# Mutating a nanobody against a Curtobacterium DUF7674 protein

The target is a DUF7674 domain-containing protein from Curtobacterium.

Target sequence: MTPNKWGEQFVAKHPEYKHLLDDPVNWDDNQDLMEHLFLGDIVIQISAAYRLDPTDARIQKTLDDLEIDYASGEEWLQNAIAVSFVESLGRRSPIVGLLGPELRQVAREMLHVK

Starting nanobody, numbered sequentially along the chain: QLQLVESGGGLVQAGGSLRLSCTASGSVAQWGWFRQGPGKEREFVAYIFVVSGSTYYADSVKGRFTISRDNAKNTLYLQMNSLKSEDTAVYYCAAKSEENVYGYVWGKGTRVTVSS

Predicted complex (target, then binder):
Amino acid sequence: MTPNKWGEQFVAKHPEYKHLLDDPVNWDDNQDLMEHLFLGDIVIQISAAYRLDPTDARIQKTLDDLEIDYASGEEWLQNAIAVSFVESLGRRSPIVGLLGPELRQVAREMLHVK
Amino acid sequence: QLQLVESGGGLVQAGGSLRLSCTASGSVAQWGWFRQGPGKEREFVAYIFVVSGSTYYADSVKGRFTISRDNAKNTLYLQMNSLKSEDTAVYYCAAKSEENVYGYVWGKGTRVTVSS
């Protein structure tokens, strides 16, 4: 699966991120999605959503699908989710406590959380 | 409202170096450099994630350009070495903060001209 295909499928399931695909910042000169920047933007948006309403169902839906995509994804996708999503949350983010089993393990290794 | 001010652009001979600066008026979560050459679309140059410290570069600048930041001065830098004529562009700083989650804030740009 390519980053372009993955990003389009992810936004189809999570329309709150559609505007990220419309932003030229997230695309390189070859019209390829820059998955690290895209995932970094998701961190910012989900963190802001959490501050407004920790019970927003879209937060958990985002995390559940990132968990699935990490568990079944190719190496490039696993690396992007680990480095640009999980590590970018930071060790003090309350969202770390909402991660599923695979991403919680990544957080233990990369952020030194318990 | 977050504001970004770029500086450091100028005229430089091919093979030379320049250092660009971008000072932010407030908190930044992620930021980077983009450029727009004559008759071209704006393109990604380099990016840094503030929390992780991870950096990313366009292939055309890897090994020649270095992005860095000074947290005490709230300033982003781009060290440009081994400059080529194709690096001629207006260079823009762009940033995202937790207060502005939809879209990027852009500076007004600083012009870099590389002469042969």

All structures and binding changes described here are computational predictions, not experimental observations.

## The centre of the interface, around target L37 and D41

Trial 1. Is the binder mutation K96N a predicted gain, loss or wash against the starting design?

Result: A loss. Binder K96 forms a salt bridge with target D41 and rests against target I44. Asparagine is shorter and uncharged, so it probably cannot do either job, although the variant's placement is too uncertain to read its contacts. The starting design stays.

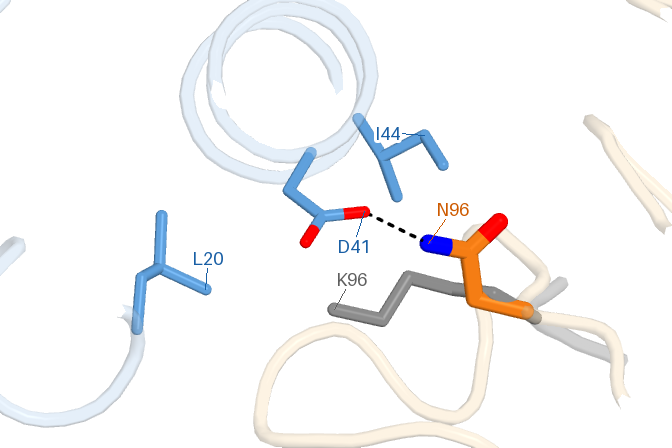
K96N beside target L20, D41 and I44, with the old side chain in gray, the new one in orange and target residues in blue. The close-ups each come from a single predicted structure, whose polar contacts are dashed; only those that persist from model to model count as bonds in the text.

Trial 2. Is the Q30L/T55A variant predicted to bind worse than the starting design?

Result: No, better. Binder position 30 trades a hydrogen bond to target D41 for packing on target L37, and keeps target I44. Position 55 has no stable contact before or after. Elsewhere, binder Y47 gains a hydrogen bond to the target L37 backbone, while binder F44 and F49 lose some packing. Leucine plausibly suits its nonpolar neighbours, but neither mutation is tested alone. Both are carried forward.

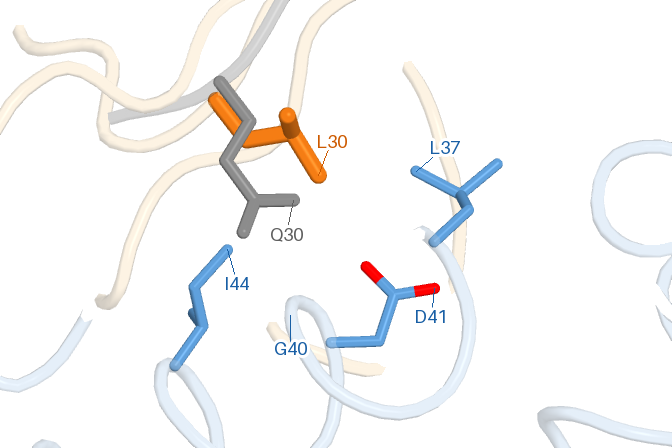
Q30L with target L37, G40, D41 and I44.

Trial 3. Is predicted binding lower or higher after Y47F?

Result: Much higher, and the mutation is kept. The binder's ring stays on target L37, giving up its hydrogen bond to that residue's backbone and its contact with target H36. Burying a hydroxyl means stripping water from it, which here may cost more than the bond repays.

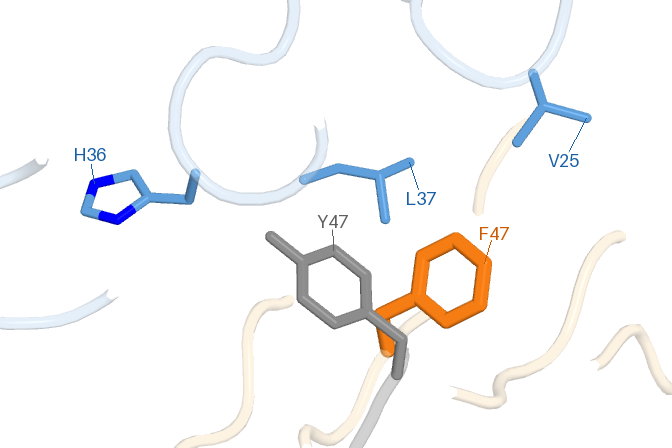
Y47F with target V25, H36 and L37.

## The flanks, near target S88 and V25

Trial 4. Assume A29L/S54F is introduced. Is binding predicted to drop?

Result: Yes, it is predicted to drop. Binder L29 touches target I44 just as alanine does. Binder F54 settles against target H36 and V83, where serine only grazes target V83 and E87. Meanwhile binder Y56 loses its hydrogen bonds to target H36 and S84. The added bulk may disturb the local fit, and neither mutation is kept.

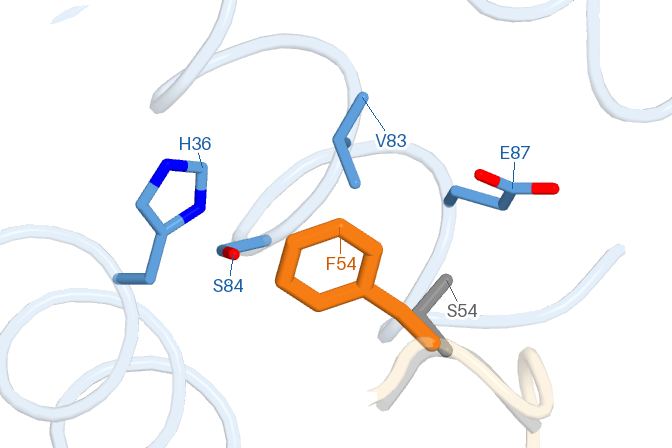
S54F with target H36, V83, S84 and E87.

Trial 5. A quick check on V51E: predicted gain, loss or wash?

Result: A loss, so valine stays. Binder V51 lies against target S88, whereas glutamate meets target G90. Binder Y56 loses its hydrogen bond to target H36, though binder Y104 gains packing on target D41. The new charge finds no salt bridge, which may make it a poor substitute for a small nonpolar group.

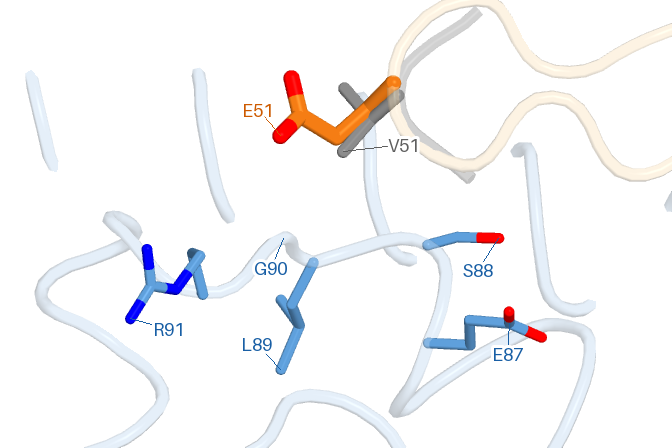
V51E with target S88, L89 and G90.

Trial 6. Is Y104R predicted to bind worse than the best design so far?

Result: Yes, far worse. Binder Y104 rests on target V25 and hydrogen-bonds to target D41. Arginine keeps the V25 contact and forms salt bridges with target D23 and D41, so the contacts alone do not explain the drop. Possibly a flexible, charged side chain costs more to dehydrate and hold still than a ring. Tyrosine stays.

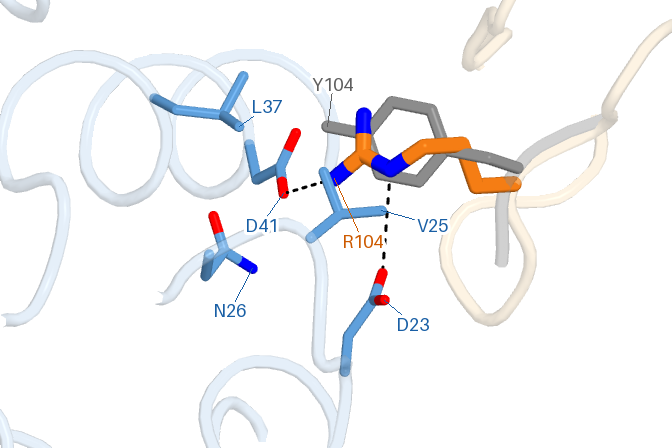
Y104R with target D23, V25 and D41.

## Across the central helix and its neighbours

Trial 7. Does F47Y/S97T leave modelled binding lower or higher?

Result: Much lower, and the pair is discarded. Binder position 97 only brushes target I44 with either side chain. Tyrosine at 47 hydrogen-bonds to the backbone of target H36 and L37, while binder F49 loses target S84. Given trial 3, the restored hydroxyl is the likelier cause, though S97T may contribute.

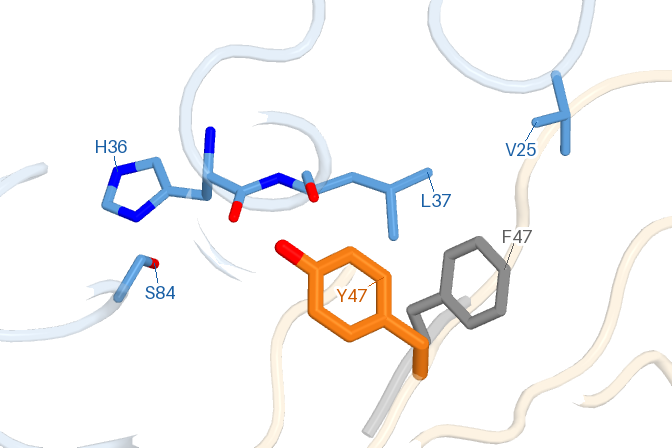
F47Y with target V25, H36, L37 and S84.

Trial 8. Suppose V51E/Y104R is introduced. Is binding expected to fall?

Result: Yes, it is expected to fall. Binder E51 leaves target S88 and merely skims target L89, G90 and R92, while binder R104 again pairs with target D23 and D41. Binder L30 loses target L37, and binder F49 and Y56 lose contacts with target S84. Why the drop is milder than with Y104R alone is unclear. Neither mutation is kept.

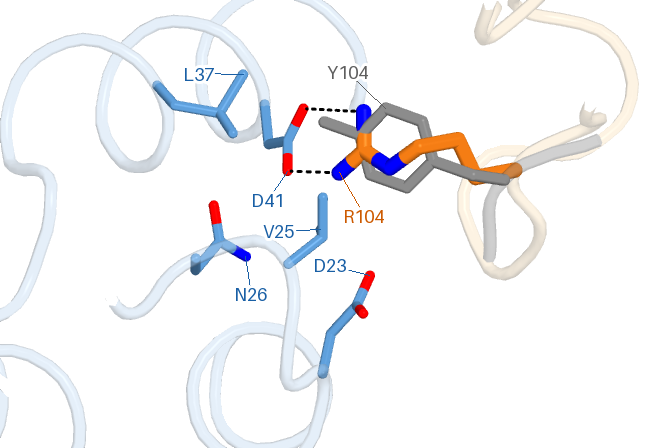
Y104R with target D23, V25, N26, L37 and D41.

Trial 9. Is L30N/F47Y a computed gain, loss or wash?

Result: A large loss. Binder N30 keeps target I44 but no longer reaches target L37, which the ring at 47 still touches. Extra packing by binder F44 and Y104 does not compensate. Both mutations put polar groups near a leucine, consistent with this patch preferring nonpolar partners. Binder L30 and F47 stay.

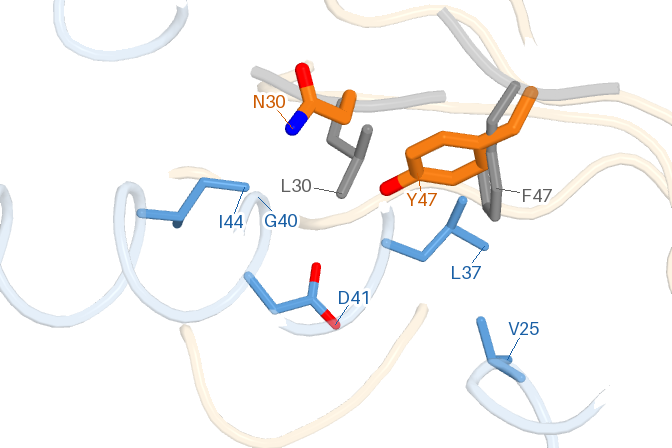
L30N/F47Y with target L37, G40, D41 and I44.

Trial 10. Is the E98F variant predicted to bind worse than the best design so far?

Result: No, they are comparable. Binder E98 touches target S47 and forms a salt bridge with target R51. Phenylalanine keeps the S47 contact and replaces the bridge with packing on target I44. The exchange appears roughly even, and glutamate is retained.

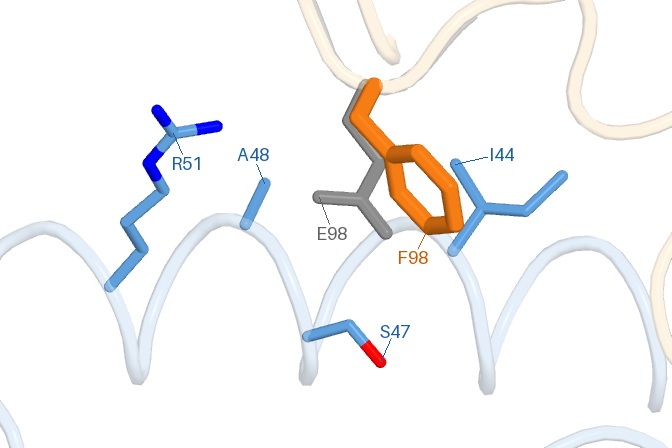
E98F with target I44, S47, A48 and R51.

## The patch around target H36, V83 and S84

Trial 11. Is predicted binding lower or higher after S52K/Y56Q?

Result: Much lower. Binder K52 remains against target E87 and adds a hydrogen bond to the target V83 backbone. Binder Q56 keeps its packing and hydrogen bond with target H36, but both it and binder F49 lose contact with target S84. Removing the ring at 56 may matter, but this pair cannot separate the causes. Both mutations are dropped.

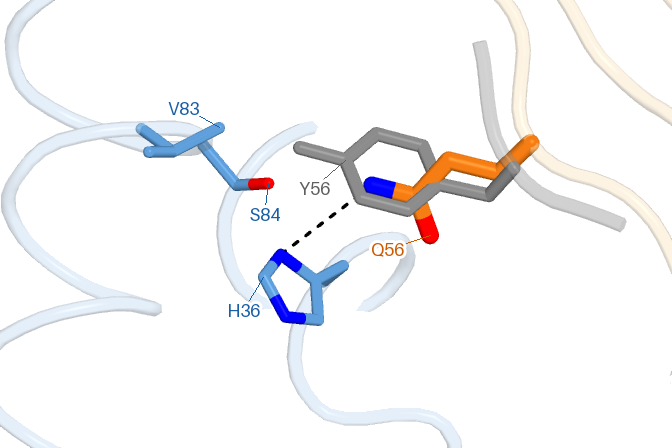
Y56Q with target H36, V83 and S84.

Trial 12. Assume Y56Q is made alone. Is binding predicted to drop?

Result: Yes, though less than with the pair. The binder's glutamine still touches target H36, but lacks tyrosine's hydrogen bonds to target H36 and S84. It also lacks the broad, flat face that may suit histidine. The comparison suggests S52K adds harm of its own in trial 11. Y56Q is not kept.

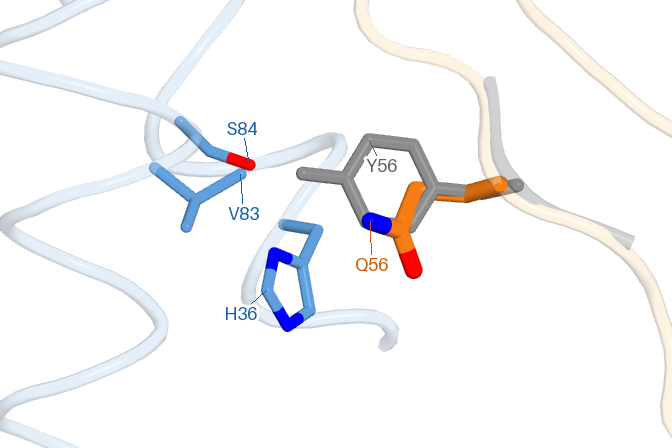
Y56Q beside target H36, V83 and S84.

Trial 13. A quick check on Y56F: predicted gain, loss or wash?

Result: A gain, and it is carried forward. Binder F56 also gives up the hydrogen bonds, yet lies against both target H36 and V83, while binder Y104 gains packing on target D41. Set beside Y56Q, this suggests that the ring is the valuable part of tyrosine here and the hydroxyl is dispensable.

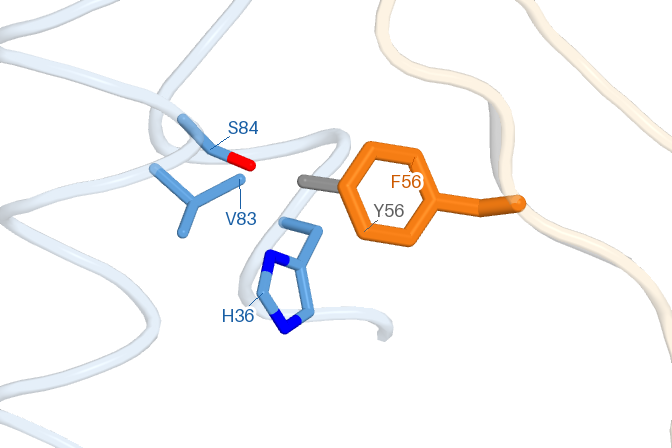
Y56F with target H36, V83 and S84.

## The binder's loops over target I44 and S84

Trial 14. Is S97L predicted to bind worse than the best design so far?

Result: Yes, worse, so serine stays. Neither side chain does more than graze target I44. Binder V51 loses target S88, and binder E98 leaves target S47 and swaps its salt bridge to target R51 for a backbone hydrogen bond. The effect seems indirect, perhaps from leucine reshaping the loop.

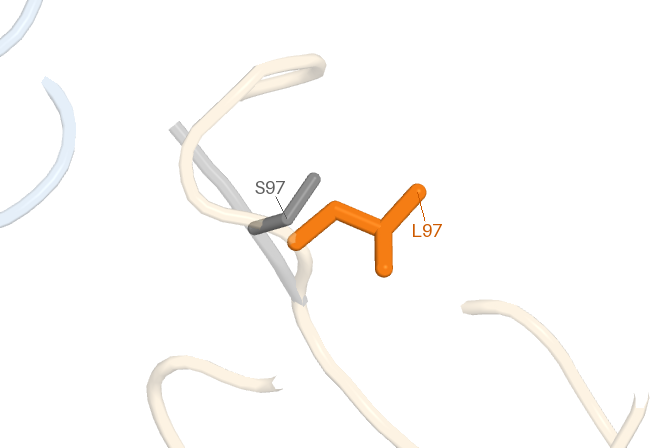
S97L, with no target residue close enough to be drawn.

Trial 15. Does F49L/S52I make computed binding lower or higher?

Result: Much lower. Binder F49 spans target G40 and S84, whereas leucine reaches only S84. Binder I52 adds target S88 to its contact with target E87, but binder E98 and Y104 lose some packing. Glycine leaves room on a helix that a ring may fill well, though either mutation could be responsible. Neither is kept.

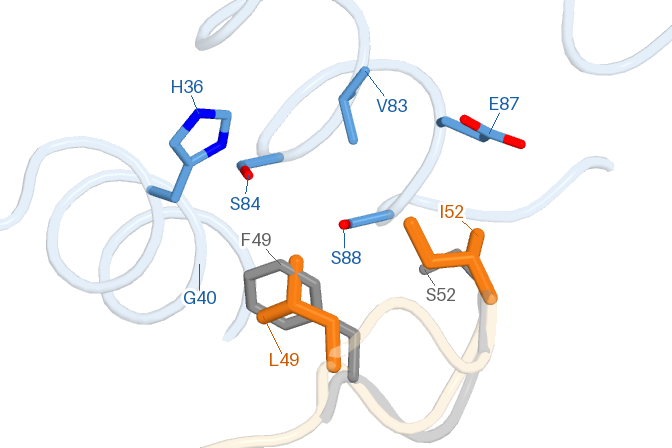
F49L/S52I with target G40, S84, E87 and S88.

Trial 16. Suppose L30F/S52V is introduced. Is binding predicted to fall?

Result: Yes, steeply, and the pair is discarded. Binder F30 touches target G40 and D41 as well as L37 and I44, and binder V52 stays on target E87. However, binder K96 loses its packing on target D41, and binder V51 and E98 also lose contacts. The larger ring may crowd the lysine, although S52V could share the blame.

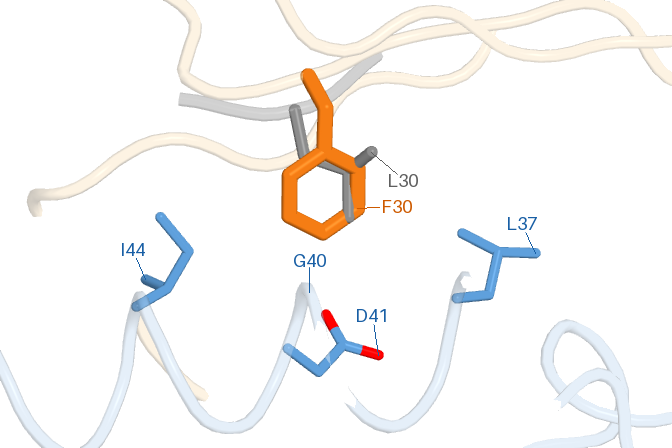
L30F with target L37, G40, D41 and I44.

Trial 17. Is F56L/V101I a modelled gain, loss or wash?

Result: A large loss. Binder L56 keeps target H36 but loses target V83, and binder I101 keeps target Q45 but loses target I44. Binder F47 also parts from target H36. Both mutations preserve nonpolar character, so shape probably matters at one or both sites. Neither is carried forward.

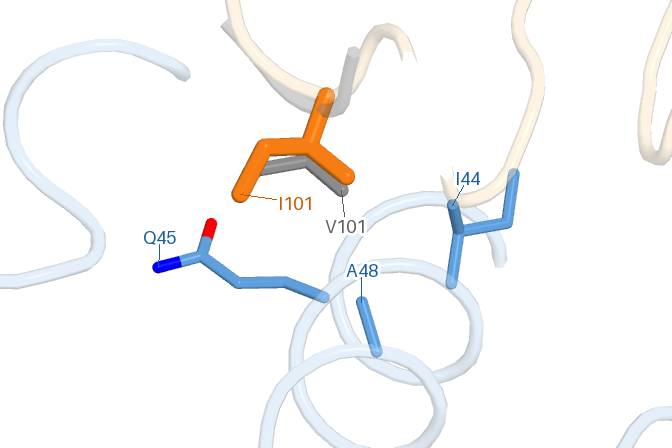
V101I with target I44, Q45 and A48.

Trial 18. Is F56T/Y102S expected to bind worse than the best design so far?

Result: Yes, far worse. Beforehand, binder F56 covers target H36 and V83, and binder Y102 leans on target H19. The variant cannot be placed reliably, so its contacts are unknown. Replacing both rings with small polar groups plausibly removes too much packing surface, and both rings stay.

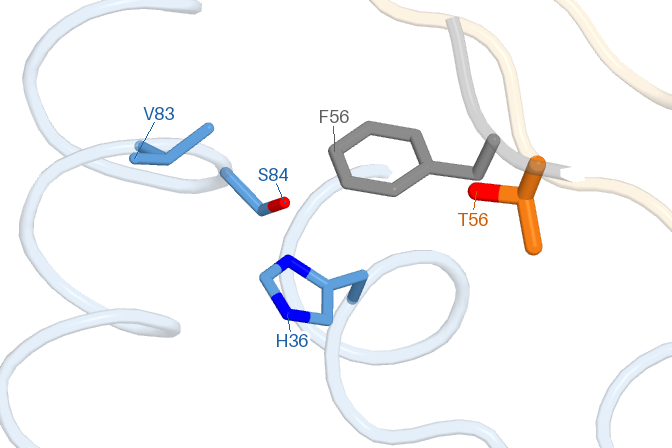
F56T with target H36, V83 and S84.

Trial 19. Is predicted binding lower or higher after V51R?

Result: Lower, and valine is retained. Binder V51 sits against target S88, while arginine only skims target S88 and L89. Binder E98 also loses target S47. Since glutamate fares poorly too, this position seems to prefer a compact nonpolar side chain to a long one of either charge.

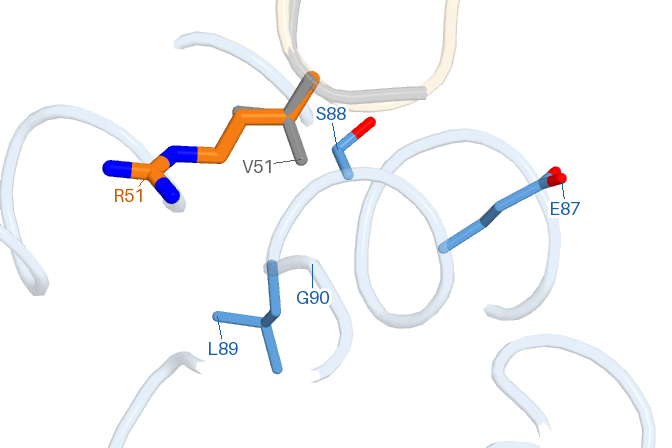
V51R with target E87, S88, L89 and G90.

## The whole interface

The best design overall carries Q30L/Y47F/T55A/Y56F. It is predicted to bind far better than the starting design, and its interface is modelled with confidence.

Final sequence: QLQLVESGGGLVQAGGSLRLSCTASGSVALWGWFRQGPGKEREFVAFIFVVSGSAFYADSVKGRFTISRDNAKNTLYLQMNSLKSEDTAVYYCAAKSEENVYGYVWGKGTRVTVSS

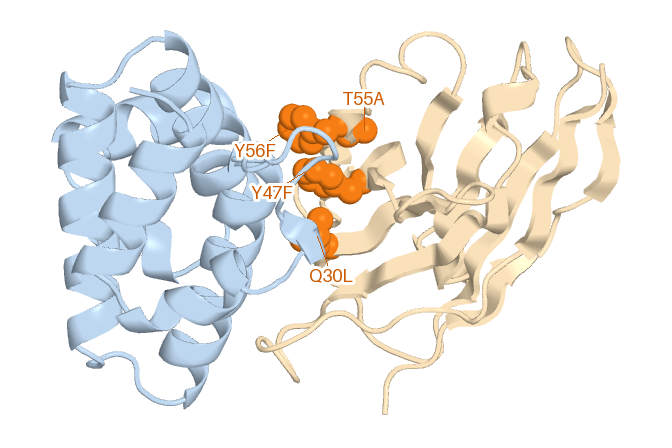
The final complex, with the target in pale blue, the binder in pale orange and the Q30L/Y47F/T55A/Y56F side chains as orange spheres.

What does this target want from a binder?

The predictions favor well-fitted nonpolar side chains over target H36, L37, G40, I44 and V83. The clearest evidence is at binder positions 47 and 56, where phenylalanine beats tyrosine despite giving up hydrogen bonds. Binder L30, F49, S52, V101 and Y102 also appear well suited, though they are tested only in paired mutations.

Around target D41, the predictions favor the binder's lysine at 96 for a salt bridge and tyrosine at 104 for a hydrogen bond and packing on target V25. They also favor compact residues at binder positions 51 and 97, while position 98 accepts glutamate or phenylalanine about equally.

They argue against charge at binder position 51, arginine at 104, a hydroxyl at 47 and removal of the ring at 56. Added bulk or an extra polar bond often accompanies weaker predicted binding here, so each new contact should be weighed against the packing it displaces and the polar groups it buries.